Tuning a nanobody against a cupin protein

The target, a cupin domain-containing protein from Myxococcia (possibly a single domain of it): MADGGSDKPGESRGALGPIATKVLYEDERVRIWDQLIEPGETTGPHHHALPYALVTVEGAPLDVIPVEGFPMMHGSETLSVDLPDRTASVLEAGSYEDARNTGDRPYRAILVEFKQAAQADA

The starting nanobody: QVQLVESGGGLVQAGDSLTLSCAASGRTSIVNHMGWFRQHPGKEREFVASIRLVNNIKYYADSVKGRFTISRDDVKNMVYLQMNSLKPEDTAVYYCAAGTSPFGYVILEFYDYWGQGTQVTVSS

Computed backbone of the complex, before any changes:
């Protein structure tokens, strides 16, 4: 039942959360995250301020959702992504996004953020 | 030097299915992602679907999610777009494209090679 909508539309107002679930390791070069998104759940709105590697352990279909009021690197519309198990990608910094697990099993990934200003890997 | 040739376009009725094909040739080893874009009359090209070649991660615009499927045949250097439940709004010139950057797999500016396009017309 709708509760008047006062909290739901405004819950993400100006409040960005972490890019993933829990920091596993951090030093001056990297920050490594564990990520779990249960079926139907979202990461919450967040910003990828650093380039990162995404290592999918248990894949799922995800919707990558624009965050209202912030630019999304890949356009202004929801993007559907089909992520297989045991895949890896390197992704650029910049995007403001939310992500929803639209599948029926948990999505699990490891994210490695790169902190150094050194040139990108060859 | 990558060449892309689309085929499979045509005139169909709303609700029909159609498969587009894209044959890639030349220096295909430098290609990191391939995709489909479309251009409605009087509009800019827009993203439809793409696939990362190293790991088969697939991306879809929200407007085609659940109706279109991108796939590939690595042996034949072919990429396909299966289009089901076609609507008049899907009428456009469809372009196959390939990018050599490890980034930007849904962003038009990161696609370096383009086919000539194939027309898809969906009658109501």
């Amino acid at each position: 039942m709708a509760d008047g909508g006062s909290d739901k539309p405004g819950e993400s107002r100006g409040a960005l959360g972490p890019i993933a679930t829990k920091v596993l390791y951090e030093d001056e070069r990297v920050r490594i995250w564990d990520q779990l998104i249960e079926p139907g759940e979202t990461t919450g709105p967040h910003h990828h301020a650093l380039p990162y590697a995404l290592v999918t352990v248990e894949g799922a279909p995800l919707d990558v959702i624009p965050v209202e009021g912030f630019p999304m690197m890949h356009g202004s519309e929801t993007l559907s992504v089909d992520l297989p198990d045991r895949t890896a990608s390197v992704l650029e910094a910049g995007s403001y996004e939310d992500a929803r697990n639209t599948g029926d099993r948990p999505y699990r990934a490891i994210l490695v953020e790169f902190k150094q200003a050194a040139q990108a890997d060859a | 030097q990558v060449q892309l040739v689309e085929s499979g376009g045509g005139l169909v009725q709303a609700g029909d299915s159609l498969t587009l094909s894209c044959a890639a040739s030349g220096r295909t080893s430098i290609v990191n992602h391939m995709g489909w874009f479309r251009q409605h009359p009087g509009k800019e090209r827009e993203f439809v679907a793409s696939i990362r070649l190293v790991n088969n991660i697939k991306y879809y615009a929200d407007s085609v999610k659940g109706r279109f499927t991108i796939s590939r045949d690595d042996v034949k250097n072919m990429v396909y777009l299966q289009m089901n439940s076609l609507k008049p709004e899907d009428t456009a010139v469809y372009y196959c494209a390939a990018g050599t950057s490890p980034f930007g797999y849904v962003i038009l500016e990161f696609y370096d090679y383009w086919g000539q396009g194939t027309q898809v017309t969906v009658s109501s």

The site centres on a target strand running from Leu79 to Leu83. The nanobody lies alongside it, pairing backbones through CDR2 and the adjoining framework, while CDR3 reaches target His74, Leu79 and Glu92. Numbering is sequential along each chain, and every mutation is in the nanobody. All structures and outcomes here are computed, and none has been measured. The baseline is the best design so far, initially the starting one.

Mutant 1. Problem: Lys58 forms a backbone hydrogen bond with target Asp82, and Ile107 brushes target Met73. What follows from p.Lys58Val with p.Ile107Ser? Solution: The pair is expected to hurt badly, and no reliable binding pose emerges. Valine could make the same backbone bond, so lysine's charge near Asp82 may matter, though either mutation could be responsible.

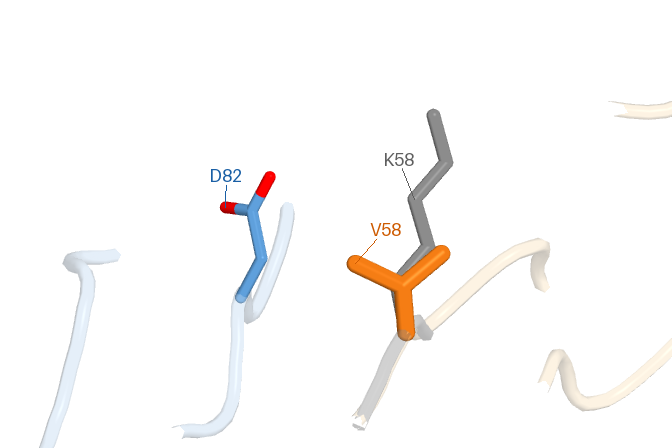
p.Lys58Val overlaid on the baseline pose beside target Asp82, with the old side chain gray, the new one orange and target residues blue. Throughout, dashed lines are the polar contacts of just the one model drawn; a bond that most other predictions lack is treated as absent in the text.

Mutant 2. Problem: Asn56 grazes target Asp82 and Pro84, while Tyr105 has no lasting contact. How do p.Asn56Leu and p.Tyr105Arg fare? Solution: They are predicted to be very damaging, leaving the docking uncertain. Such slight original contacts do not explain the loss.

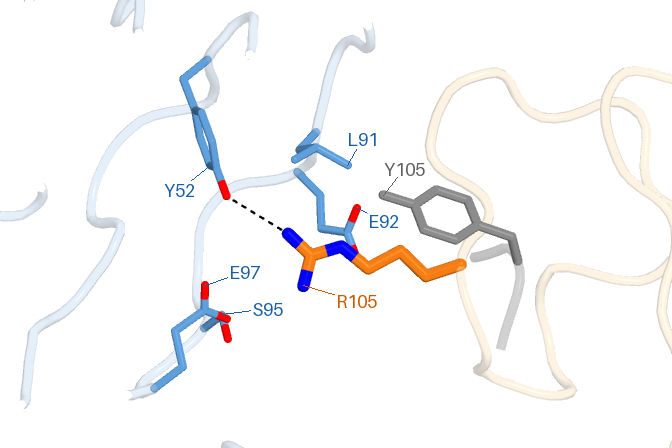
p.Tyr105Arg with target residues including Leu91, Glu92 and Glu97.

Mutant 3. Problem: Ile57 rests against target Leu83 and Thr87. What happens when p.Ile57Lys joins p.Asn56His, at the position skimming Asp82 and Pro84? Solution: Predicted binding suffers severely, with no trustworthy pose. A charge may sit poorly against Leu83, but the histidine is also a suspect.

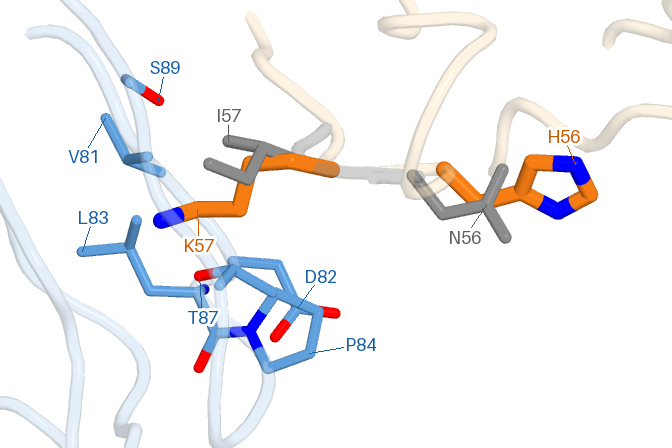
p.Ile57Lys and p.Asn56His overlaid on the baseline pose, near target Asp82, Leu83, Pro84 and Thr87.

Mutant 4. Problem: Lys58 pairs with the backbone of target Asp82, and Pro102 holds no steady contact. What do p.Lys58Tyr and p.Pro102Leu do? Solution: Expect them to hurt greatly; the model finds no convincing placement. The lysine's charge is gone again, and losing proline might also loosen CDR3.

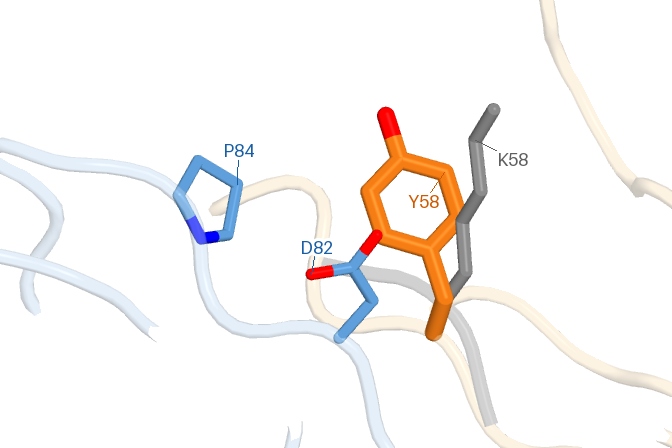
p.Lys58Tyr beside target Asp82 and Pro84.

Mutant 5. Problem: His33 makes no regular contact, Arg52 brushes target Ser89, and Asn55 lies on target Thr87 while hydrogen-bonding to the Ala88 backbone. What of p.His33Gln, p.Arg52Lys and p.Asn55Phe together? Solution: The trio is predicted to be highly damaging, and its pose is unresolved. One possibility is that phenylalanine is too bulky beside Thr87.

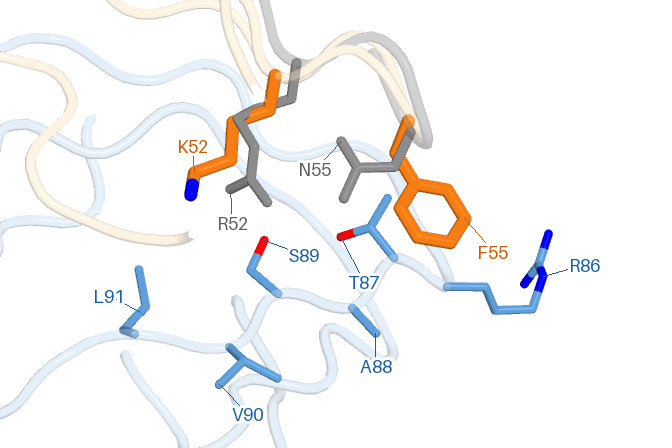
p.Asn55Phe and p.Arg52Lys near target Thr87, Ala88 and Ser89.

Mutant 6. Problem: Ile57 covers target Leu83 and Thr87, Tyr59 covers Leu79 and Val81, and Val106 meets His74 and Leu79. How does the site receive p.Ile57Arg, p.Tyr59Trp and p.Val106Arg? Solution: They are expected to hurt heavily, with no dependable docking. All three enlarge side chains facing a largely nonpolar surface, and the arginines add charge, which probably disrupts the fit.

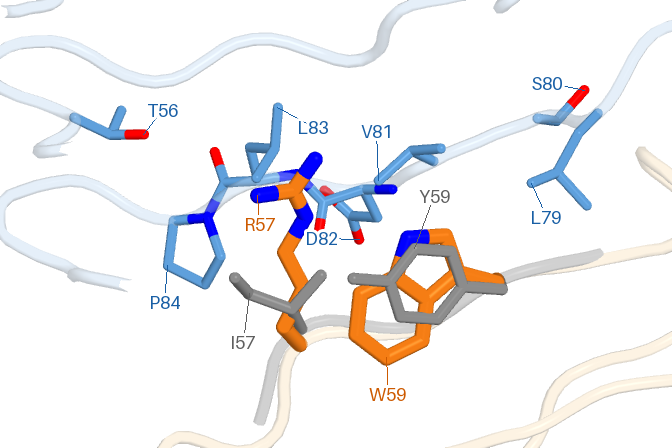
p.Ile57Arg and p.Tyr59Trp overlaid on the baseline pose, by target Leu79, Val81 and Leu83.

Mutant 7. Problem: Asn55 engages target Thr87 and Ala88, Phe103 leans on Glu92, and Tyr105 lacks a steady partner. Where do p.Asn55Arg, p.Phe103Tyr and p.Tyr105Ile lead? Solution: The prediction is strongly damaging, and no clear pose remains. Bulk at 55 is again plausible, although the mutations cannot be separated.

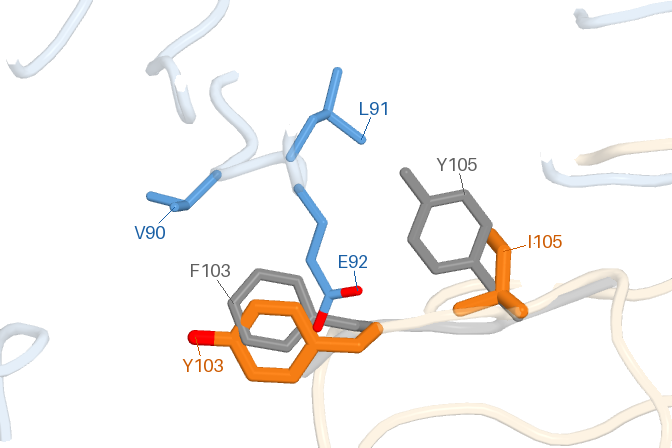
p.Phe103Tyr and p.Tyr105Ile overlaid on the baseline pose, near target Val90, Leu91 and Glu92.

Mutant 8. Problem: Ile57 sits on target Leu83 and Thr87, Tyr59 on Leu79 and Val81, and Tyr105 on nothing consistently. What comes of p.Ile57Arg, p.Tyr59Phe and p.Tyr105Arg? Solution: This set is expected to hurt sharply and cannot be placed with confidence. Phenylalanine keeps the ring at 59, so suspicion falls more on the arginines, without clearing the lost hydroxyl.

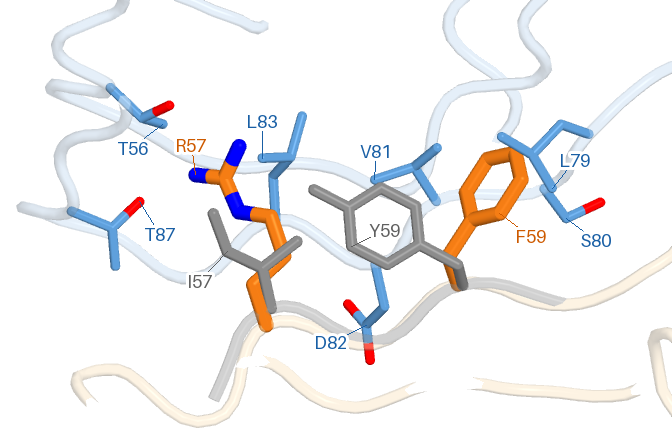
p.Ile57Arg and p.Tyr59Phe overlaid on the baseline pose, by target Leu79, Val81, Leu83 and Thr87.

Mutant 9. Problem: Asn55 contacts target Thr87 and Ala88, Asn56 skims Asp82 and Pro84, and Phe110 has no stable contact. How do p.Asn55Val, p.Asn56Gly and p.Phe110Tyr compare? Solution: They are predicted to be advantageous, and all three enter the baseline. Val55 lightly touches target Pro84, Thr87 and Ala88, Gly56 grazes Pro84, and Tyr110 gains no steady partner. The hydrogen bond from 55 disappears, as does the backbone bond between nanobody Asp62 and target Thr78. Contacts therefore do not explain the gain; perhaps glycine eases the CDR2 turn.

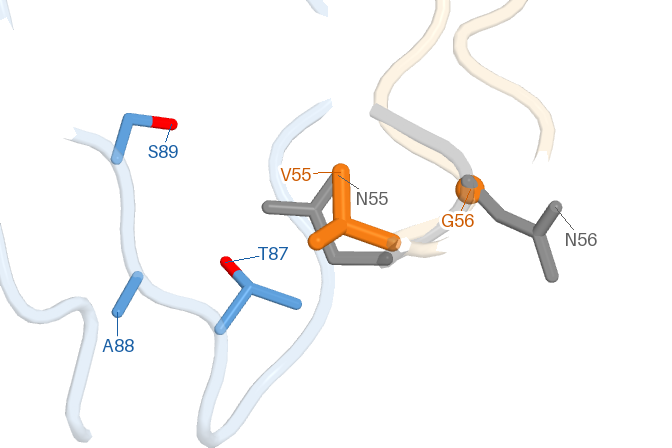
p.Asn55Val and p.Asn56Gly beside target Thr87, Ala88 and Ser89.

Mutant 10. Problem: Tyr59 lies across target Leu79 and Val81, and Phe103 now only brushes Glu92. What is the effect of p.Tyr59Lys with p.Phe103Ala? Solution: A severely damaging one is predicted, with no credible pose. Lysine is probably a poor substitute for a ring on that nonpolar patch, and alanine may contribute.

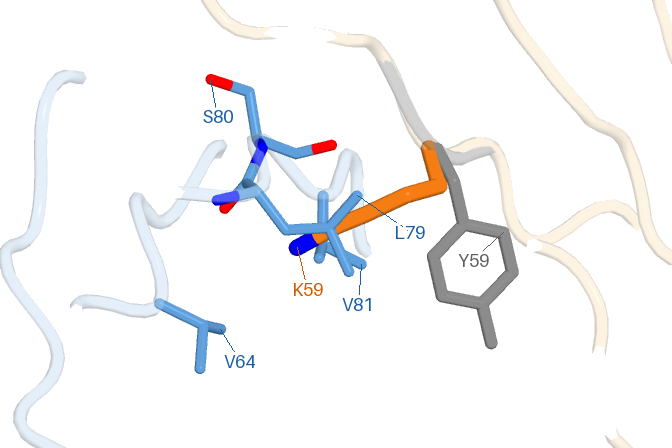
p.Tyr59Lys overlaid on the baseline pose, near target Leu79, Ser80 and Val81.

Mutant 11. Problem: Phe103 just reaches target Glu92, and Gly104 has no persistent contact. What do p.Phe103Ile and p.Gly104Ser bring? Solution: The pair is expected to help, and both are carried forward. Neither new residue touches the target steadily, but nanobody Ile57 picks up packing against target Thr87. The benefit may be indirect, through the shape of CDR3.

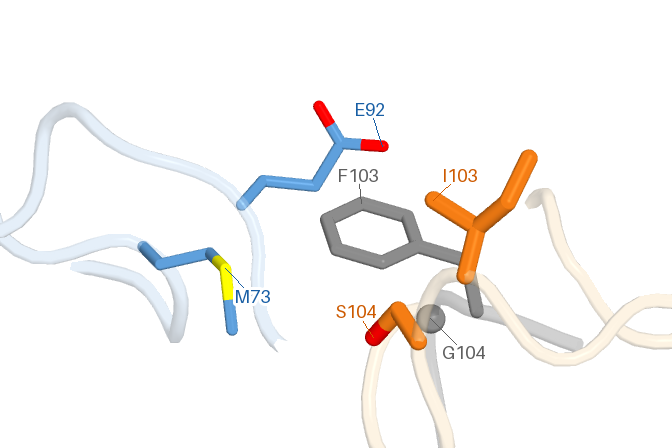
p.Phe103Ile and p.Gly104Ser with target Met73 and Glu92.

Mutant 12. Problem: Ile57 nestles against target Leu83, Pro84 and Thr87, Tyr59 against Leu79 and Val81, and Ile107 grazes Met73. What about p.Ile57Phe, p.Tyr59Met and p.Ile107Thr? Solution: These are predicted to be very damaging, and the docking becomes unreliable. Positions 57 and 59 stay hydrophobic, suggesting that shape matters too, though the threonine could share the blame.

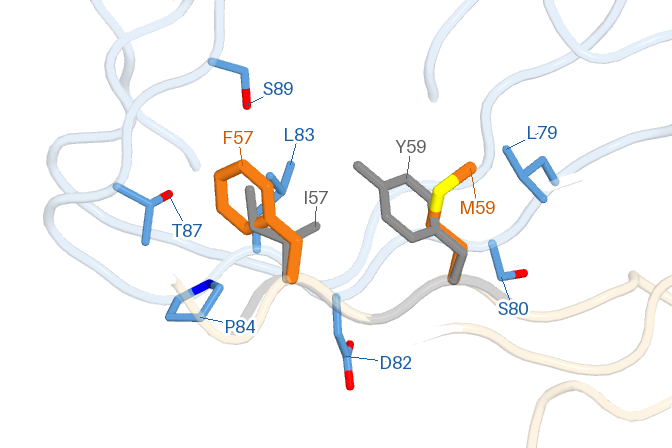
p.Ile57Phe and p.Tyr59Met overlaid on the baseline pose, by target Leu79, Leu83, Pro84 and Thr87.

Mutant 13. Problem: Tyr105 and Tyr111 have no steady contacts, and Ile107 skims target Met73. How do p.Tyr105Ser, p.Ile107Ala and p.Tyr111Phe turn out? Solution: They are expected to help, and all join the baseline. None contacts the target consistently. However, nanobody Ile103 now packs against target Val90 and Leu91, and Ser104 forms a backbone hydrogen bond with Val90, while Arg52 loses a hydrogen bond to target Ser89. Trimming side chains may let CDR3 settle against this second strand.

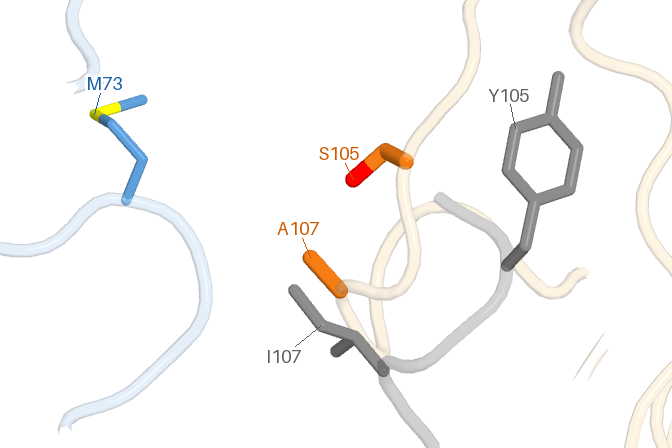
p.Ile107Ala and p.Tyr105Ser with target Met73.

Mutant 14. Problem: Ile57 contacts target Leu83 and Thr87, Lys58 bonds to the Asp82 backbone, and Ile103 spans Val90, Leu91 and Glu92. What results from p.Ile57Val, p.Lys58Ser and p.Ile103Leu? Solution: They are expected to hurt a great deal, leaving no secure pose. The isoleucines may fit closely, or the lysine's charge may be missed once more.

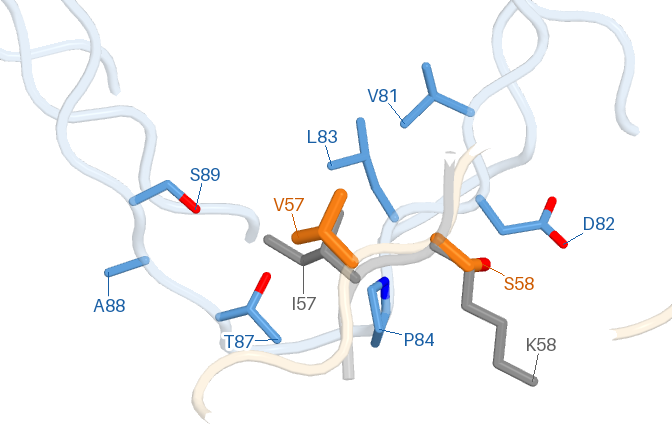
p.Ile57Val and p.Lys58Ser near target Asp82, Leu83 and Thr87.

Mutant 15. Problem: Gly56 brushes target Asp82 and Pro84, Val106 meets His74 and Leu79, and Tyr110 now hydrogen-bonds to Glu92. How do p.Gly56Asp, p.Val106Leu and p.Tyr110Trp perform? Solution: They are predicted to be strongly damaging, although a pose survives. Asp56 grazes only Pro84, Leu106 keeps Leu79 but loses His74, and Trp110 rests on Glu92 without the hydrogen bond. Those losses, or repulsion between Asp56 and target Asp82, could explain the decline.

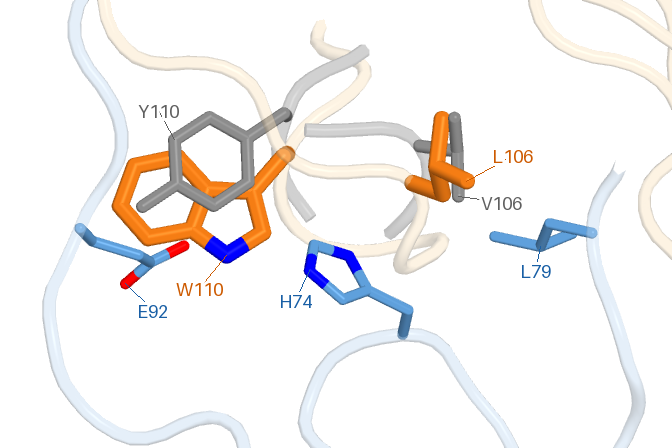
p.Val106Leu and p.Tyr110Trp with target His74, Leu79 and Glu92.

The best design is mutant 13, which also carries the mutations of mutants 9 and 11. It is predicted to bind far better than the start, with a confidently modelled interface: QVQLVESGGGLVQAGDSLTLSCAASGRTSIVNHMGWFRQHPGKEREFVASIRLVVGIKYYADSVKGRFTISRDDVKNMVYLQMNSLKPEDTAVYYCAAGTSPISSVALEYFDYWGQGTQVTVSS

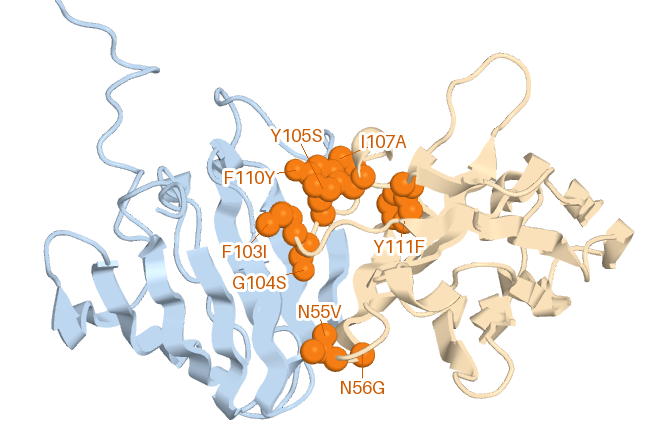
The whole final complex, with the target pale blue, the nanobody pale orange and side chains that differ from the start as orange spheres.

What does this target want? The predictions favor backbone pairing along its strand: nanobody Lys58 with Asp82, Tyr60 with Ser80, and Asp62 with Thr78, a bond present again in the final design. They favor hydrophobic cover beside it, with Ile57 on target Leu83 and Thr87, Tyr59 on Leu79 and Val81, Phe47 on Leu79, and Val106 on His74 and Leu79. Nanobody Lys65 adds a salt bridge to target Asp63.

On the second strand, the models prefer Ile103 against target Val90 to Glu92, the Ser104 backbone bonded to Val90, and the Tyr110 side chain hydrogen-bonded to Glu92. Compact residues suit the surrounding loops: Val55, Gly56, Ser105 and Ala107.

The predictions discourage bulk at 55 and 56, positive charge on the nonpolar patch, and any tested replacement of Ile57, Lys58, Tyr59 or Val106. Because mutations always came in groups, each single-position preference remains an inference.